Designing an antibody Fv against a putative zinc-finger protein

The target is a putative zinc-finger domain-containing protein from Mycobacteriales, or possibly one domain of it.

Target sequence: MDCQDLVELVTAYLEDDMDPDARARFETHLGECSGCATYLEQIEQTVHTLGALPPEELDPALRDRLLDAFREWR

Starting Fv: VH: QVQLQESGPGLVAPSQSLSITCTVSGFPMRYYFINWVRQPPGKGLEWLGMIIGERVTYYNSALKSRLSISKDNSKSQVFLKMNSLHTDDTARYYCARTGNNALEYWGQGTTLTVSS VL: DIVLTQSPASLSASVGETVTITCRASGNIDNNLAWYQQKQGKSPQLLVYYADNLEDGVPSRFSGSGSGTQYSLKINSLQPDDFGSYYCQHYGGNSVTFGGGTKLEIK

The predicted pose of the binder on its target:
Amino acid sequence: MDCQDLVELVTAYLEDDMDPDARARFETHLGECSGCATYLEQIEQTVHTLGALPPEELDPALRDRLLDAFREWR
Amino acid sequence: QVQLQESGPGLVAPSQSLSITCTVSGFPMRYYFINWVRQPPGKGLEWLGMIIGERVTYYNSALKSRLSISKDNSKSQVFLKMNSLHTDDTARYYCARTGNNALEYWGQGTTLTVSS
Amino acid sequence: DIVLTQSPASLSASVGETVTITCRASGNIDNNLAWYQQKQGKSPQLLVYYADNLEDGVPSRFSGSGSGTQYSLKINSLQPDDFGSYYCQHYGGNSVTFGGGTKLEIK
Repeated sequence: MDCQDLVELVTAYLEDDMDPDARARFETHLGECSGCATYLEQIEQTVHTLGALPPEELDPALRDRLLDAFREWR
Repeated sequence: QVQLQESGPGLVAPSQSLSITCTVSGFPMRYYFINWVRQPPGKGLEWLGMIIGERVTYYNSALKSRLSISKDNSKSQVFLKMNSLHTDDTARYYCARTGNNALEYWGQGTTLTVSS
Repeated sequence: DIVLTQSPASLSASVGETVTITCRASGNIDNNLAWYQQKQGKSPQLLVYYADNLEDGVPSRFSGSGSGTQYSLKINSLQPDDFGSYYCQHYGGNSVTFGGGTKLEIK
């Protein structure tokens, strides 16, 4: 698994939508690549920040655009 | 700041079990391997095992039957359990975080003495 | 499993000399090799990762080299503070292995 493979699987990982073998490979790659671990830290901080907003302040269109950007990230 | 600190019982009798805790701070523990390494007095370093994620573990094959590594991500703690202790298990026990396939950050270690 | 053999087991040298410590692997390890310094009574400290990358804060007089099964740590212009033990380490994907160590004594 390389860094691009990890980026494509981030959403599945965060949503707990991976079989055990795939999850283990993903997590092992995190342990081998500090750049990928840092990337996950930054995403987690972003999600935490968005989750701190009141629900009525979170624009569904903004959420969808952020998720699309993650899917296209290189 | 990245920090790791070991705590353990200090002295344990032969045939008993060891439990050592590694408490970490300054990084999200889930995304990093936490390793256990020991060093008998006057001797070299011996890797025991490592854990990442929720429960992905790898062990030194020679010791696997006596070792268990677990963690509590919400408390930032990693646990080393070793059963059936011998006097040869007397050592300083370290936890360490992996970076770039190396052990980049180390705790100060805790000494275990196995003696009657 | 990969076995790492360090040589020499011990070494004495004078301040200002250049020393080389070697680590031989039982099979190709593709530069997945690190070097550590351990001073008496202290935790190990990472010096070099991926065979030749110097860890931040490590003096440039330390350098790593090698490929395949043969790796070396070179210390130029030896200082009194360099006294201690040195270990090589391999990351094998599912395991970590250490060499037996080299004790460096300053004359």

The site is mostly helical and mixes glutamates (Glu27, Glu32, Glu41, Glu44) with hydrophobic residues (Tyr13, Leu14, Leu30, Leu40), along with others such as Arg23, Gly31 and Ser34. Binder residues are marked heavy or light, and all others belong to the target. Numbering runs sequentially along each chain. All structures and binding effects here are computed, and none comes from an experiment. Each step changes the parent, the best design so far.

Step 1. Q: Is heavy I52H predicted to make a better binder? A: No, a worse one. In CDR-H2, heavy Ile52 rests against target Glu27 and Leu30. The histidine variant cannot be placed reliably, but a polar ring may suit Leu30 less well than an aliphatic side chain does.

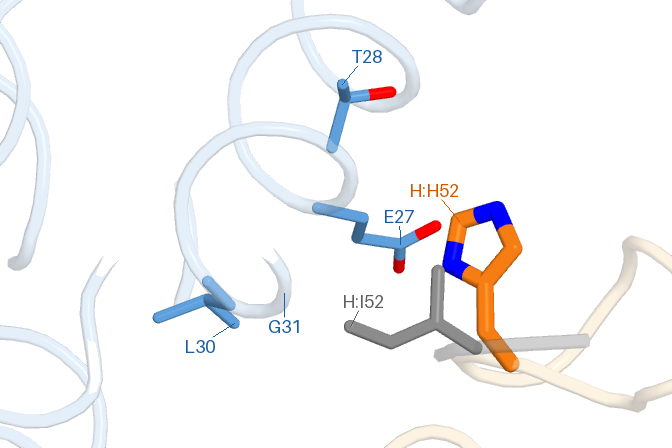
Heavy I52H near target Glu27 and Leu30, with the old side chain gray, the new one orange and target residues blue. Only one of the repeated predictions is pictured each time, with dashes for its possible hydrogen bonds; only those that persist from model to model count as bonds in the text.

Step 2. Q: Compared with the parent, does heavy Y31F improve predicted binding? A: Yes, it does, and the change is kept. In CDR-H1, heavy Tyr31 touches target Leu30, Leu40, Glu41 and Glu44, hydrogen-bonding to the last. Phenylalanine gives up that bond and Leu30 but reaches Tyr13 and Leu14, so this largely hydrophobic patch may prefer a ring without a hydroxyl. Among other shifts, heavy Asn100 gains a backbone hydrogen bond with Gly31, while light Tyr91 leaves Glu32.

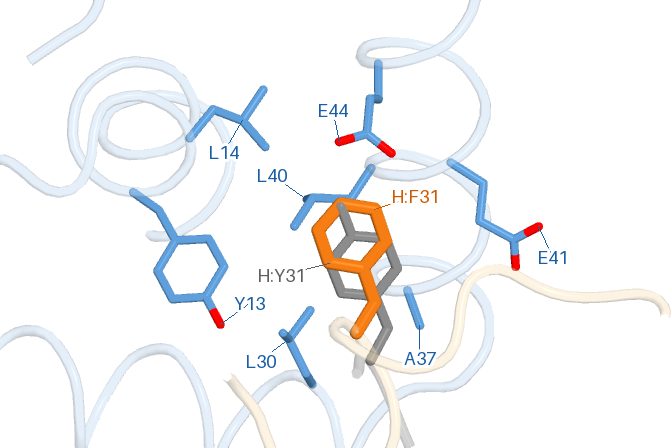
Heavy Y31F among target Tyr13, Leu14, Leu40, Glu41 and Glu44.

Step 3. Q: Does heavy F31N lose predicted affinity? A: Yes, a great deal. Heavy Phe31 spans target Tyr13, Leu14, Leu40, Glu41 and Glu44, whereas the variant has no dependable binding arrangement. Asparagine is probably too small and polar to cover this patch.

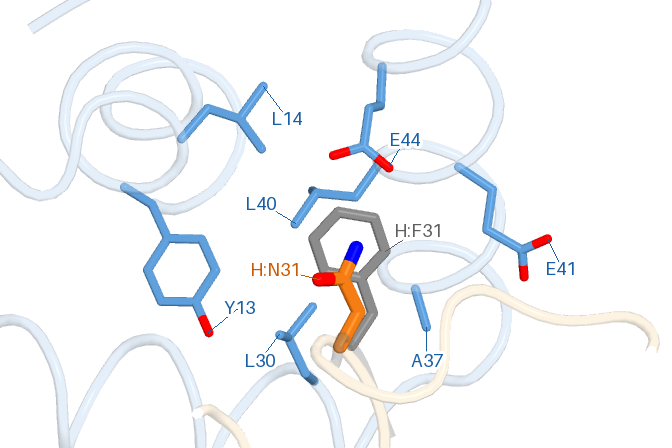
Heavy F31N laid onto the parent's pose, with target Tyr13, Leu14 and Leu40.

Step 4. Q: Is the heavy G53K variant predicted to be the better binder? A: No, it is predicted worse. Heavy Gly53 in CDR-H2 only grazes target Tyr13 and Glu27. Where the lysine variant sits is uncertain, though there may be little room for a side chain here.

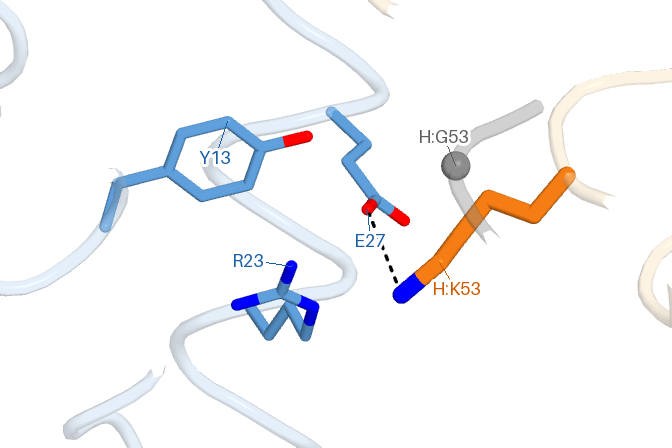
Heavy G53K beside target Tyr13, Arg23 and Glu27.

Step 5. Q: Does heavy V56D bring about stronger modelled binding than the parent's? A: Yes, stronger binding is predicted, and the change carries forward. Heavy Val56 in CDR-H2 hardly reaches target Glu27. Aspartate lies against that residue and forms a salt bridge with Arg23, an attraction that seems to outweigh the nearby like charge of Glu27.

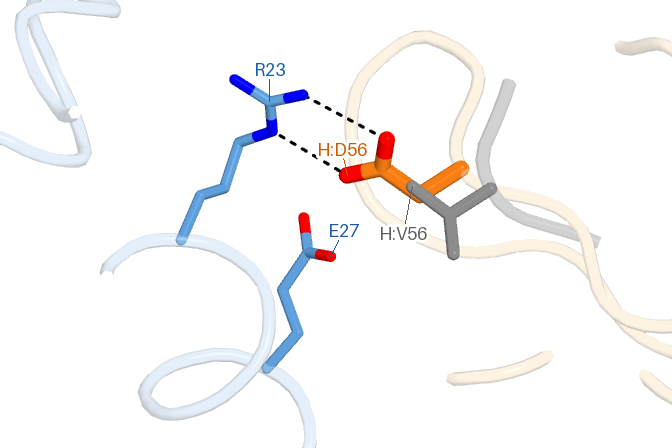
Heavy V56D with target Arg23 and Glu27.

Step 6. Q: Is heavy T98F bad news for predicted binding? A: Yes, it suffers badly. Heavy Thr98 in CDR-H3 sits against target Gly31, while phenylalanine meets Glu32 instead. Heavy Phe31 trades Leu14 for Leu30, and heavy Phe33 and heavy Ile52 both lose Glu27. The bulky ring appears to shift the whole fit.

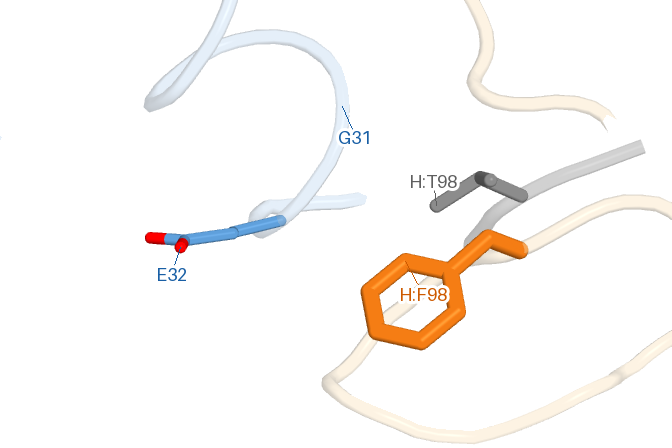
Heavy T98F beside target Gly31 and Glu32.

Step 7. Q: Is heavy Y58K expected to make a better binder? A: No, a worse one. Heavy Tyr58 in CDR-H2 just brushes target Ala24, and lysine makes no lasting contact. So small a difference does not explain the decline.

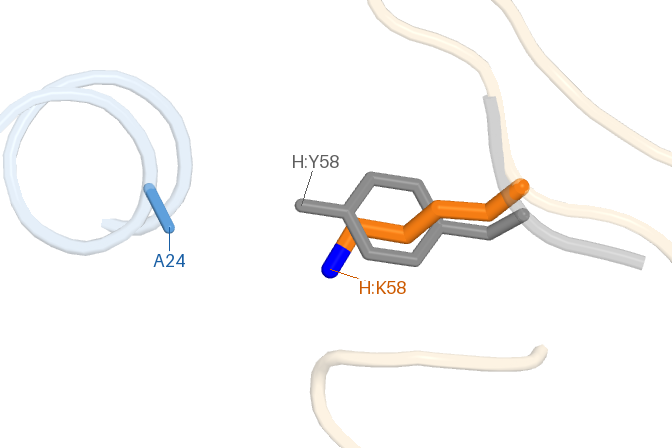
Heavy Y58K near target Ala24.

Step 8. Q: Against the parent, does heavy R30Y improve computed binding? A: No, it declines. Heavy Arg30 in CDR-H1 touches target Leu14 and hydrogen-bonds to the backbone of Tyr13 and Leu14. Tyrosine touches both residues but makes neither bond. Nearby, heavy Phe31 loses Glu44 and heavy Tyr32 loses its packing against Glu41. Their new contacts with Val10, Leu30 and Thr38 apparently do not compensate.

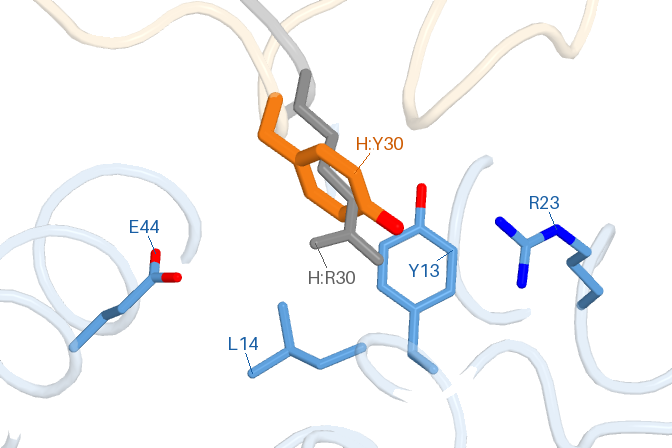
Heavy R30Y with target Tyr13, Leu14, Arg23 and Glu44.

Step 9. Q: Does heavy N101S lose predicted affinity? A: No, it gains, and the variant becomes the parent. Heavy Asn101 in CDR-H3 shares a backbone hydrogen bond with target Gly31, and also touches Glu32 and bonds to its backbone. Serine keeps only the Gly31 bond. The smaller side chain may let its neighbours settle closer, since heavy Asn100 now packs against Ser34, and light Tyr91 against Gly31 and Glu32.

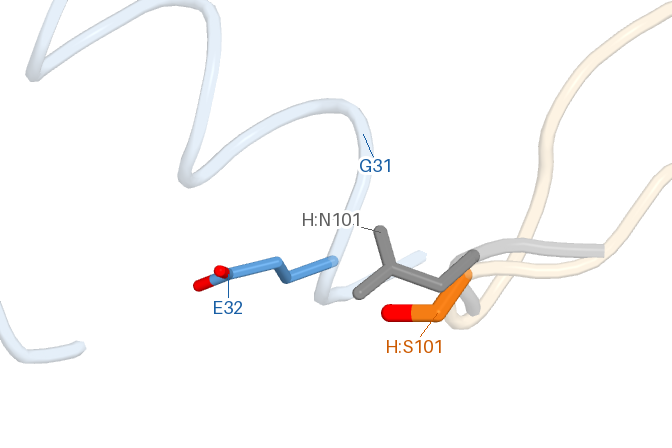
Heavy N101S beside target Gly31 and Glu32.

Step 10. Q: Is the heavy G53V variant predicted to be the better binder? A: No, it is predicted far worse. Valine presses against target Glu27, which glycine only skims, but heavy Arg30 loses its hold on Tyr13 and Leu14. Taken with the lysine result, this suggests that the loop needs glycine's small size or backbone freedom.

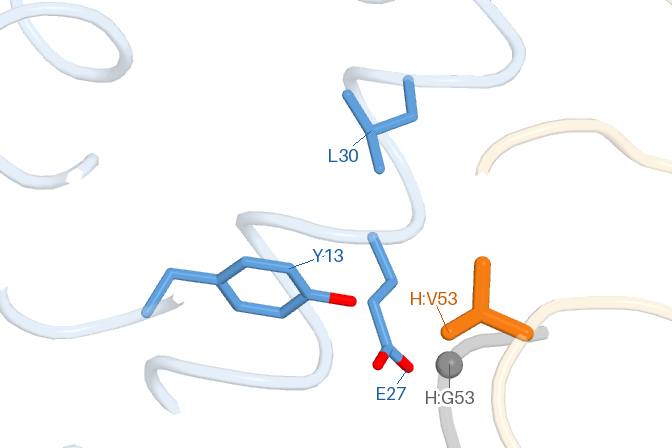
Heavy G53V near target Tyr13, Glu27 and Leu30.

Step 11. Q: Does light Y91W bring about stronger modelled binding? A: No, it about matches the parent, which stays. Light Tyr91 in CDR-L3 lies against target Gly31 and Glu32 and hydrogen-bonds to the Thr28 backbone. Tryptophan keeps the packing without the bond, and heavy Asn100 stops packing against Ser34. Either ring seems adequate here.

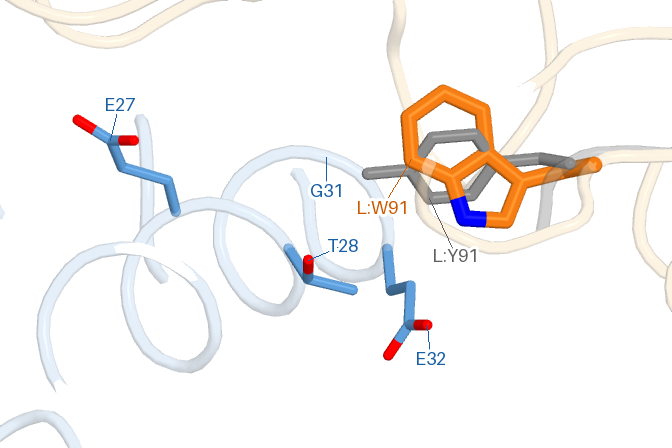
Light Y91W with target Thr28, Gly31 and Glu32.

Step 12. Q: Is heavy D56V bad news for predicted binding? A: Yes, it falls sharply. Restoring valine removes the salt bridge with target Arg23 and leaves only a glancing contact with Glu27. Heavy Arg30 also loses its Tyr13 bond and Leu14 packing, so the bridge may help steady that neighbouring region.

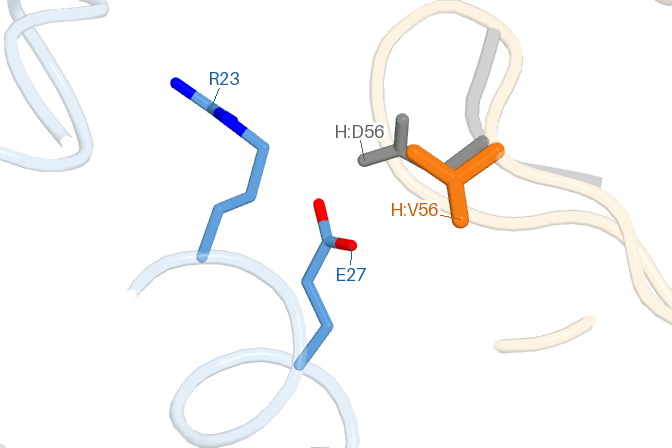
Heavy D56V beside target Arg23 and Glu27.

Step 13. Q: Is heavy S101K predicted to make a better binder? A: No, a far worse one. The backbone bond of heavy Ser101 moves from target Gly31 to Glu32, which lysine touches without forming a salt bridge. Heavy Phe31 and heavy Phe33 pick up contacts, but heavy Arg30 comes away from Tyr13 and Leu14. Serine outranks both asparagine and lysine, which suggests that space is tight.

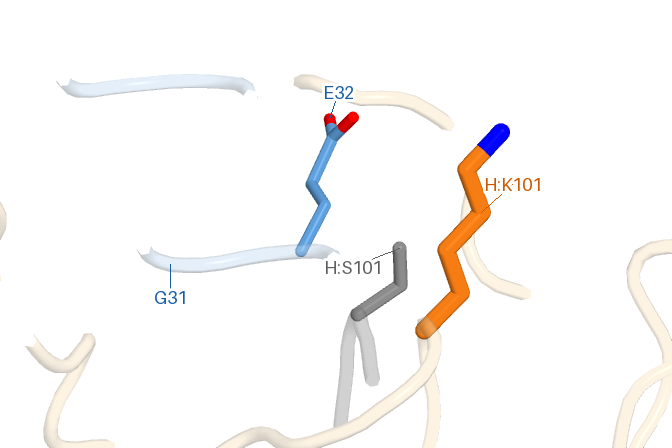
Heavy S101K near target Gly31 and Glu32.

Step 14. Q: Compared with the parent, does heavy F31K improve computed binding? A: No, it declines steeply, and no trustworthy pose emerges. Although target Glu41 and Glu44 border heavy Phe31, a positive charge probably cannot replace a ring's packing against Tyr13, Leu14 and Leu40.

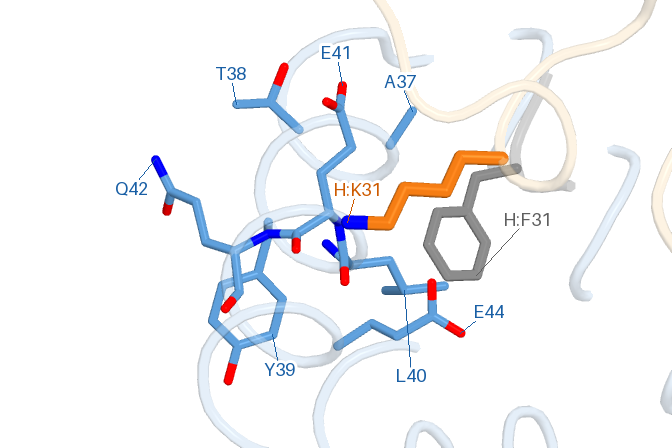
Heavy F31K laid onto the parent's pose, with target Leu40, Glu41 and Glu44.

Step 15. Q: Does heavy R30L lose predicted affinity? A: Yes, the loss is large. In this parent, heavy Arg30 forms a salt bridge with target Glu44 as well as its bonds to the Tyr13 and Leu14 backbone. The variant's placement is unresolved. Leucine, like tyrosine, lacks arginine's charged, hydrogen-donating tip, which may explain both results.

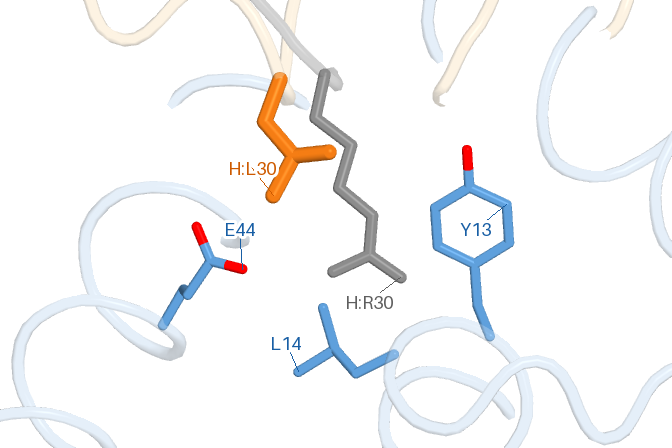
Heavy R30L laid onto the parent's pose, with target Tyr13, Leu14 and Glu44.

Step 16. Q: Is the heavy Y32K variant predicted to be the better binder? A: No, it is predicted much worse. Heavy Tyr32 in CDR-H1 covers target Ala37 and Glu41 and hydrogen-bonds to the latter. The variant cannot be positioned with confidence. A flexible lysine presumably fails to reproduce that flat contact, despite a charge opposite to Glu41's.

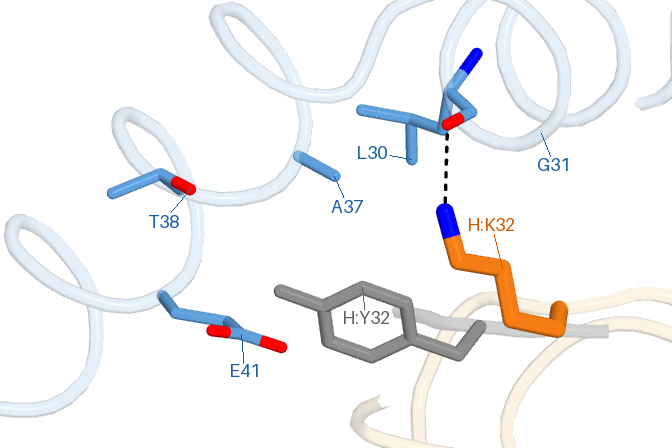
Heavy Y32K near target Ala37, Thr38 and Glu41.

The best design overall comes from step 9 and carries heavy Y31F, V56D and N101S. It is predicted to bind far better than the starting Fv, with moderate confidence in the modelled interface.

Final Fv: VH: QVQLQESGPGLVAPSQSLSITCTVSGFPMRFYFINWVRQPPGKGLEWLGMIIGERDTYYNSALKSRLSISKDNSKSQVFLKMNSLHTDDTARYYCARTGNSALEYWGQGTTLTVSS VL: DIVLTQSPASLSASVGETVTITCRASGNIDNNLAWYQQKQGKSPQLLVYYADNLEDGVPSRFSGSGSGTQYSLKINSLQPDDFGSYYCQHYGGNSVTFGGGTKLEIK

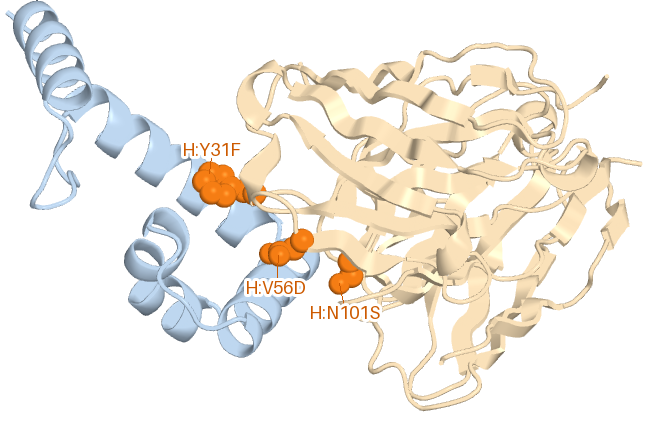
The whole final complex, with the target pale blue, the binder pale orange and side chains that differ from the start as orange spheres.

What does this target want from a binder? The predictions favor an interface led by the heavy chain. In CDR-H1, they favor heavy Arg30 for the Tyr13 and Leu14 backbone and Glu44, a nonpolar ring at heavy 31 for the patch around Leu40, and heavy Tyr32 for Ala37 and Glu41. In CDR-H2, they favor aliphatic heavy Ile52 against Leu30, glycine at heavy 53 and an acid at heavy 56 facing Arg23. Heavy Tyr58 is also preferred to lysine, for unclear reasons.

Around target Gly31, the predictions favor compact residues, heavy Thr98 and heavy Ser101, with heavy Asn100 supplying hydrogen bonds to Gly31 and Ser34. Light 91 accepts tyrosine or tryptophan. The models argue against adding bulk at heavy 53, 98 or 101, and against removing the rings at heavy 31 and 32. They also discourage adding lysine merely because the site is acidic, since it lowers predicted binding at every position tried.